Fitting a nanobody to the strands of a cupin domain

A site made largely of beta strands poses two chemical problems: its exposed backbone groups need hydrogen-bond partners when water is displaced, and its aromatic and aliphatic side chains need a close-fitting cover. The site here lay on an (S)-ureidoglycine aminohydrolase cupin domain-containing protein from Pseudomonadota, and the binder was a 120-residue nanobody. All structures and binding outcomes were computed, and none was measured.

Target sequence: MTQIIVDHNPSEEKLKQLGVSSWSIWDCAPSKFPLNFDSATESAYVLEGEIHVTPQGGETVVIKAGDFVVFPKGLKSNWEVTKQLKKHYKHS

Starting nanobody: QVQLQESGGGLVQAGGSLRLSCAASGRPLSEFDIAWFRQTPGKEREFVAAILKPLGRILYADSVKGRLTISRGNAKNTVSLQMNVLKPDDTAVYYCAASENGISLENSYWGQGTQVTVSS

Here is the predicted structure of the unmutated complex.
């Protein structure tokens, strides 16, 4: 079972060590769509907005501005962007 | 820097089809994430479909699953939205949007829109 991992209070030191400020930026308007992570794990830091991500067969996870999140490779999910999203992200 | 022009809208009976086109000038559409949005009076613009740079990853809103197809158009610097099995609920102004970073309401270049009206 693939699990979404959320750090609701990531330290500045953690974010610096990971180099989050150099990661790509992605915006997303309010919307609902399926999103699967078939090829890679995604790490993200949410700058603005809020998403509700429901893993297939699992409970909805709410991720909002200031959260650091990992979407593991193999995750199949449904996304609901409830507030205009802006995030840093990196695939591994 | 980029100007967008939608075309292909019109009046169609339920169950029918329309093909919308978004033509760009000023910059290549390959530099952008391209999205279609639609809007009915009194409501916010609703995401419909996107084709994302660089590899052409495609996303469809759940509300249009299986009925719409976004693709690169045949004409230079265009994106198309093929709309099949149209329903009255698909009636809206359809907008093409180009963004350098995702599917953005705030940071997009917008076309003027094209009206799609689906009669029962």
């Amino acid at each position: 079972m693939t699990q979404i991992i959320v750090d609701h209070n990531p330290s500045e030191e953690k974010l610096k060590q990971l180099g989050v400020s150099s990661w790509s930026i992605w915006d997303c308007a309010p919307s609902k769509f399926p999103l699967n992570f078939d090829s890679a794990t995604e790490s993200a830091y949410v700058l603005e907005g809020e998403i509700h991500v429901t893993p297939q067969g699992g409970e909805t996870v709410v991720i909002k501005a200031g959260d650091f999140v990992v979407f593991p490779k193999g995750l199949k999910s449904n996304w609901e962007v409830t507030k205009q999203l802006k995030k840093h992200y990196k695939h591994s | 820097q980029v100007q967008l022009q939608e075309s292909g809208g019109g009046l169609v009976q339920a169950g029918g089809s329309l093909r919308l086109s978004c033509a760009a000038s000023g910059r290549p559409l390959s530099e952008f994430d391209i999205a279609w949005f639609r809007q009915t009076p009194g409501k916010e613009r609703e995401f419909v479909a996107a084709i994302l740079k660089p590899l052409g990853r495609i996303l469809y809103a759940d509300s249009v699953k299986g009925r719409l197809t976004i693709s690169r158009g045949n004409a230079k610097n265009t994106v198309s939205l093929q709309m099949n099995v149209l329903k009255p609920d698909d009636t809206a102004v359809y907008y093409c949007a180009a963004s350098e970073n995702g599917i953005s309401l705030e940071n997009s270049y917008w076309g003027q829109g094209t009206q799609v009206t689906v009669s029962s």

Numbering runs sequentially along each chain and follows no antibody scheme. At the start, the nanobody's CDR3 loop paired backbone to backbone with target D27 and A29, while CDR2 lay against target F33 and L35. Each step applied several swaps to the parent, the best nanobody so far.

The first step was L52->F + S104->T + L105->W. In CDR2, L52 had grazed target W26, while S104 and L105 in CDR3 had rested on target D27 and A29, respectively. Taken together, the swaps appeared to disfavor binding, and the parent stayed. No reliable pose emerged, so crowding by the larger side chains was only a guess.

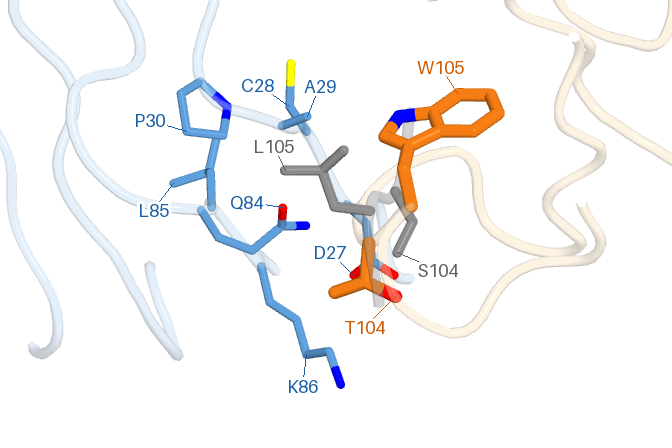
S104->T + L105->W overlaid on the parent's pose near target D27, A29 and Q84, with old side chains gray, new ones orange and target residues blue. Here and below, any dashes link polar atoms that lie close in one sampled model; only those that persist from model to model count as bonds in the text.

Next came L52->Y + I103->R, replacing the leucine beside target W26 and a CDR3 isoleucine that touched target C28 and shared backbone bonds with D27 and A29. Predicted binding worsened. The complex could not be placed with confidence, but a charge at 103 may have suited its largely nonpolar surroundings poorly.

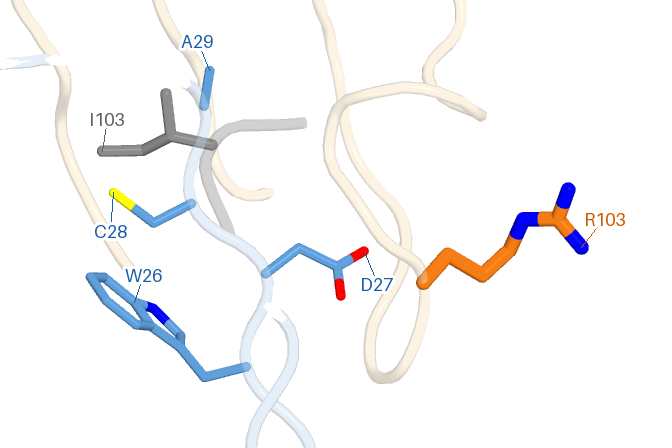
I103->R overlaid on the parent's pose beside target W26, D27, C28 and A29.

Consider P54->A + I58->K + I103->M, which changed that same isoleucine and two CDR2 residues lacking steady target contacts. Predicted affinity rose greatly, and this became the parent. M103 kept the backbone bonds and reached target W26 and F33, A54 brushed target Y89 and H91, and K58 found no lasting partner. Target W26 also gained a hydrogen bond from binder D33 and contact with binder L59, and binder L55 met target H91. Binder R57 lost its bond to target N36, and S104 eased off target D27. Better enclosure of the tryptophan plausibly helped, though no single swap could be credited.

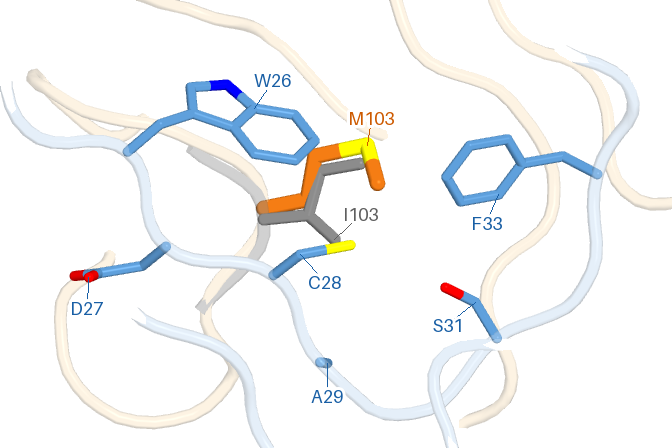
I103->M beside target W26, C28 and F33.

In S99->N + M103->I + E106->T, all within CDR3, only the methionine had steadily touched the target, with its side chain on W26 and F33. The set left predicted affinity about unchanged and was not kept. I103 held the backbone bonds and contacted target W26 and C28, while binder R57 gained a salt bridge to target E42. Neither N99 nor T106 engaged the target.

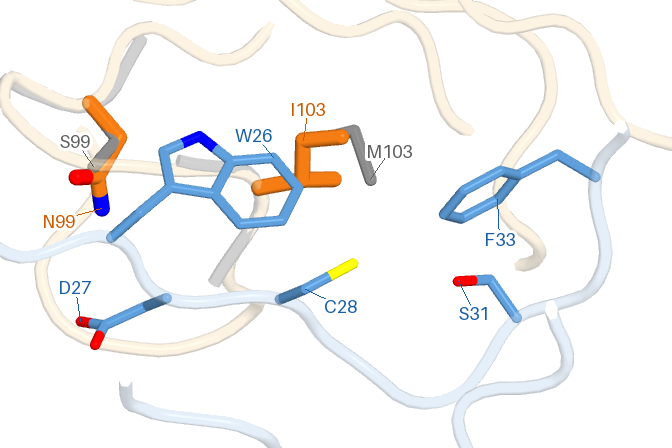
M103->I + S99->N with target W26, C28 and F33.

With D33->E + L52->S + L105->T, the outgoing CDR1 aspartate had hydrogen-bonded to target W26, L52 had leaned on that same ring, and L105 had skimmed target A29 and Q84. As a group, these appeared to disfavor binding strongly. There was no dependable pose, but lengthening the acid and shrinking the leucine could have disturbed both contacts with the tryptophan.

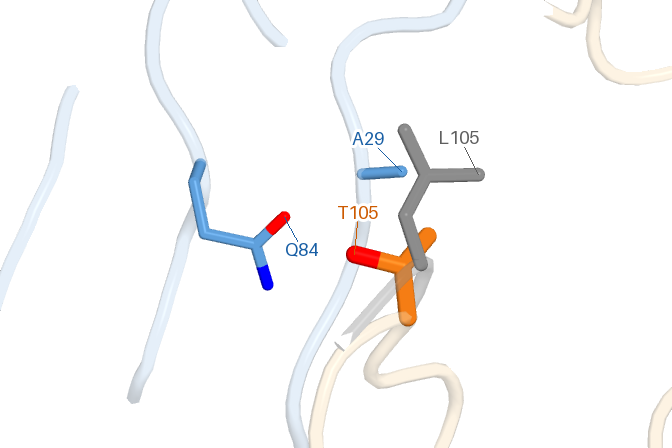
L105->T overlaid on the parent's pose near target A29 and Q84.

It was then the turn of L59->M + G102->Q + S104->T. L59 had covered target W26 and F33, G102 had grazed target W26 and D27, and S104 had lightly touched target D27, A29 and Q84. Modelled binding worsened sharply, leaving the pose uncertain. One possibility was that a side chain at 102 obstructed the backbone pairing on either side.

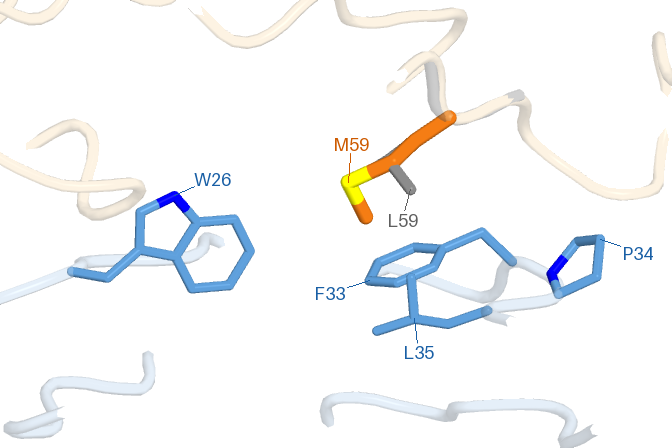
L59->M overlaid on the parent's pose beside target W26, F33 and L35.

Consider S99->N + M103->I, again replacing a serine without steady contacts and the methionine on target W26 and F33. Predicted affinity was raised, and both swaps were carried forward. I103 lay on target W26 and C28 with its backbone bonds intact, binder R57 bridged to target E42, and binder S104 hydrogen-bonded to target Q84. This design differed from the earlier neutral variant only in retaining E106, suggesting that glutamate served better than threonine there, perhaps indirectly, since neither steadily touched the target.

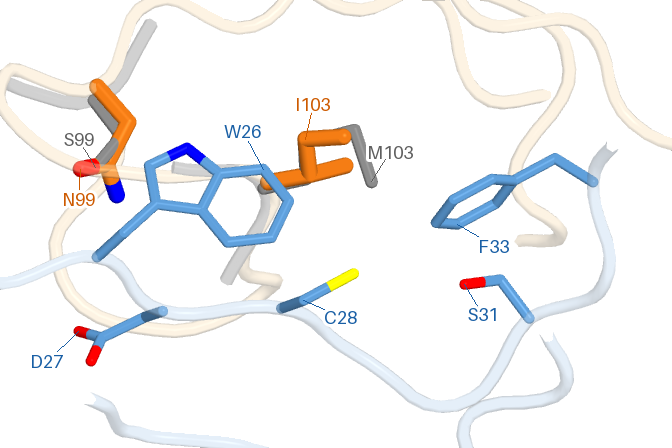
M103->I + S99->N near target W26, D27, C28 and F33.

In CDR2, R57->H + L59->W replaced an arginine that lay on target L35 and paired with E42, and the leucine on target W26 and F33. The pair lowered predicted affinity greatly. No trustworthy pose resulted, although tryptophan may have been too bulky beside the two target rings.

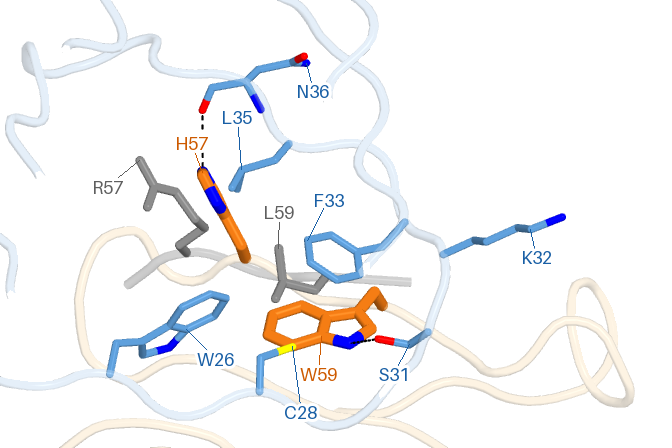
R57->H + L59->W with target W26, F33, L35 and N36.

Before L55->G + I103->F, the leucine had rested on target H91 and the isoleucine on target W26 and C28. Taken as a pair, the swaps appeared to disfavor binding heavily. F103 kept its predecessor's contacts and added target F33, and framework F37 of the binder met target A29. However, G55 lost hold of target H91, and the links to target E42 and Q84 disappeared. The extra packing apparently could not offset the losses or a more flexible CDR2.

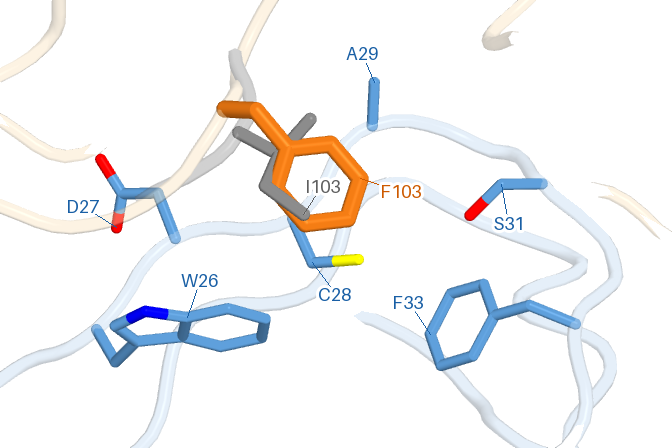
I103->F beside target W26, C28 and F33.

The following step was N101->M + I103->K + S104->K. N101 had paired with the backbone of target D27, I103 had sat on target W26 and C28, and S104 had bonded to target Q84. Computed binding became far worse, with no settled pose. Backbone bonds still depend on loop shape, which adjacent lysines might have upset.

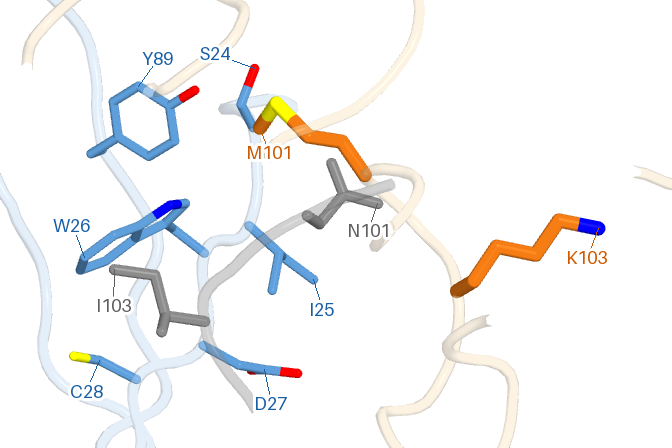
I103->K + N101->M overlaid on the parent's pose near target I25, W26, D27 and C28.

Take I34->V + R57->A, which trimmed a CDR1 residue without steady target contact and the arginine on target L35 and E42. Expected affinity fell far below the parent's. The pose was unresolved, so lost cover for target L35 could not be separated from altered packing inside the nanobody.

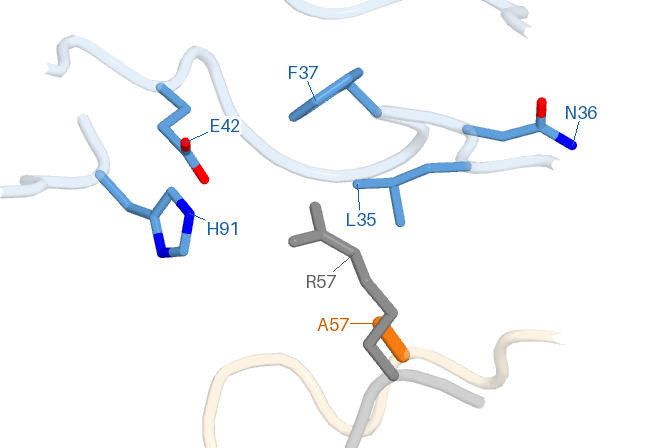
R57->A with target L35, N36 and E42.

The swaps L52->F + G102->T + S104->T altered the leucine on target W26, the glycine skimming target W26 and D27, and the serine bonded to target Q84. They cut predicted affinity steeply and yielded no reliable structure. Added bulk around the tryptophan was a plausible cause.

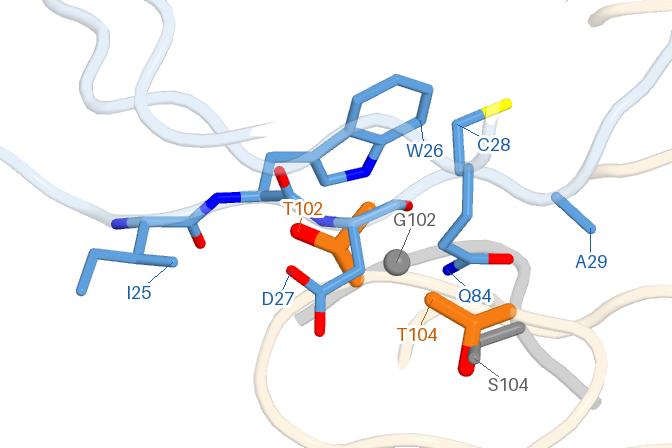
G102->T + S104->T overlaid on the parent's pose near target W26, D27 and Q84.

In L52->T + R57->L + I103->F, both L52 and I103 had contacted target W26, while R57 had engaged target L35 and E42. Together, the swaps appeared to disfavor binding severely. New contacts could not be assigned, but every variant with a larger or smaller residue at 52 had lost ground, hinting that leucine fitted particularly well.

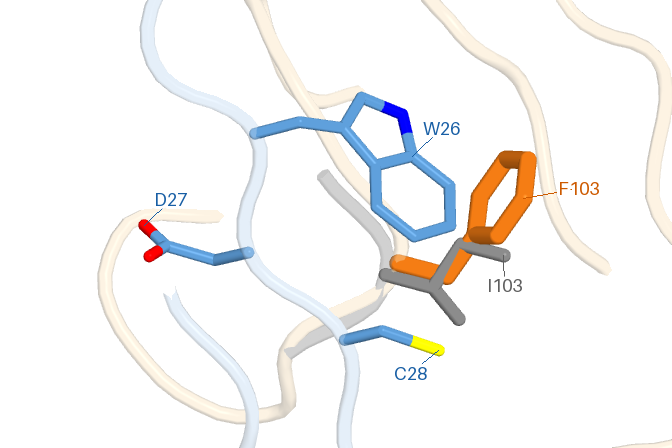
I103->F with target W26, D27 and C28.

Then came A54->I + L55->Y + L59->W, enlarging CDR2 residues that had, respectively, brushed target Y89 and H91, rested on H91, and covered W26 and F33. Predicted binding worsened greatly. No pose was secure, though the result suggested little spare room against these aromatic residues.

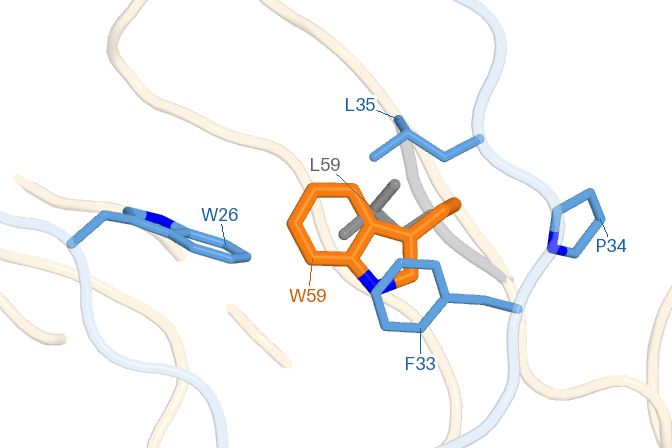
L59->W overlaid on the parent's pose beside target W26, F33 and L35.

Consider L59->G + G102->F + S104->A, at positions that had covered target W26 and F33, grazed W26 and D27, and bonded to Q84. Modelled affinity was much lower than the parent's, and the binding geometry was unclear. The set probably removed useful contacts while adding bulk where the chains ran close.

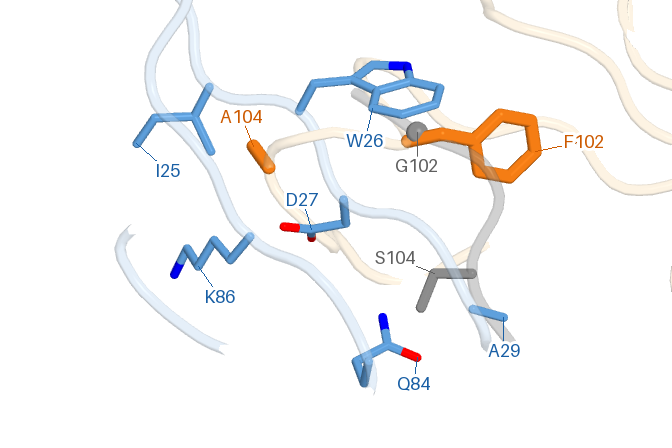
G102->F + S104->A overlaid on the parent's pose near target W26, D27 and Q84.

Before R57->N + I103->V + S104->Q, the arginine had engaged target L35 and E42, the isoleucine target W26 and C28, and the serine target Q84. These swaps raised predicted affinity and gave a new parent. N57 stayed on target L35 and bonded to the backbone of N36. V103 kept only the backbone bonds to target D27 and A29, while Q104 lay on target D27 and bonded to Q84. The new contacts may have outweighed the loss of the salt bridge, the packing at 103, and a backbone bond between binder D62 and target K32.

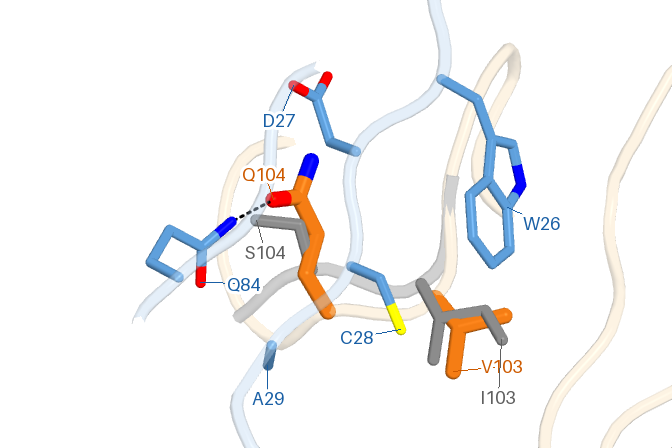
I103->V + S104->Q with target D27, A29 and Q84.

That design was the best overall, with a confidently modelled interface and far better predicted binding than the start. It carried P54->A + R57->N + I58->K + S99->N + I103->V + S104->Q.

Final nanobody: QVQLQESGGGLVQAGGSLRLSCAASGRPLSEFDIAWFRQTPGKEREFVAAILKALGNKLYADSVKGRLTISRGNAKNTVSLQMNVLKPDDTAVYYCAANENGVQLENSYWGQGTQVTVSS

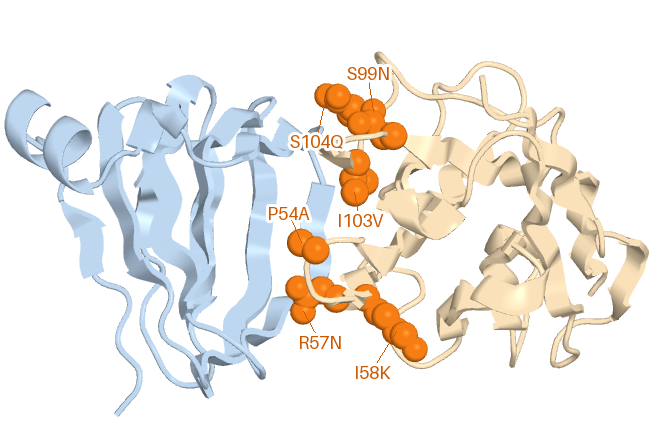
The whole final complex, with the target pale blue, the binder pale orange and side chains that differ from the start as orange spheres.

The predictions favored a binder whose backbone at 101 and 103 paired with target D27 and A29. Position 103 did well with valine, isoleucine or methionine, and 104 with a polar side chain able to reach target Q84. Binder D33 and L52 held target W26, while L55 and L59 covered target H91 and F33. At 57, asparagine touching target L35 and bonding to N36 served without a salt bridge. Framework D62 and K65 added contacts with target K32 and P34. Binder A54, K58 and N99 accompanied gains that their own contacts did little to explain, and E106 appeared worth keeping.

The predictions disfavored sets that replaced the binder's leucines at 52, 55 or 59, gave G102 a side chain, or placed a positive charge or aromatic ring at 103. Because those swaps always came with others, each warning remained an inference. Overall, the favored binder combined intact backbone pairing, moderately sized aliphatic side chains against the target's rings, and neutral hydrogen-bonding groups at 57 and 104.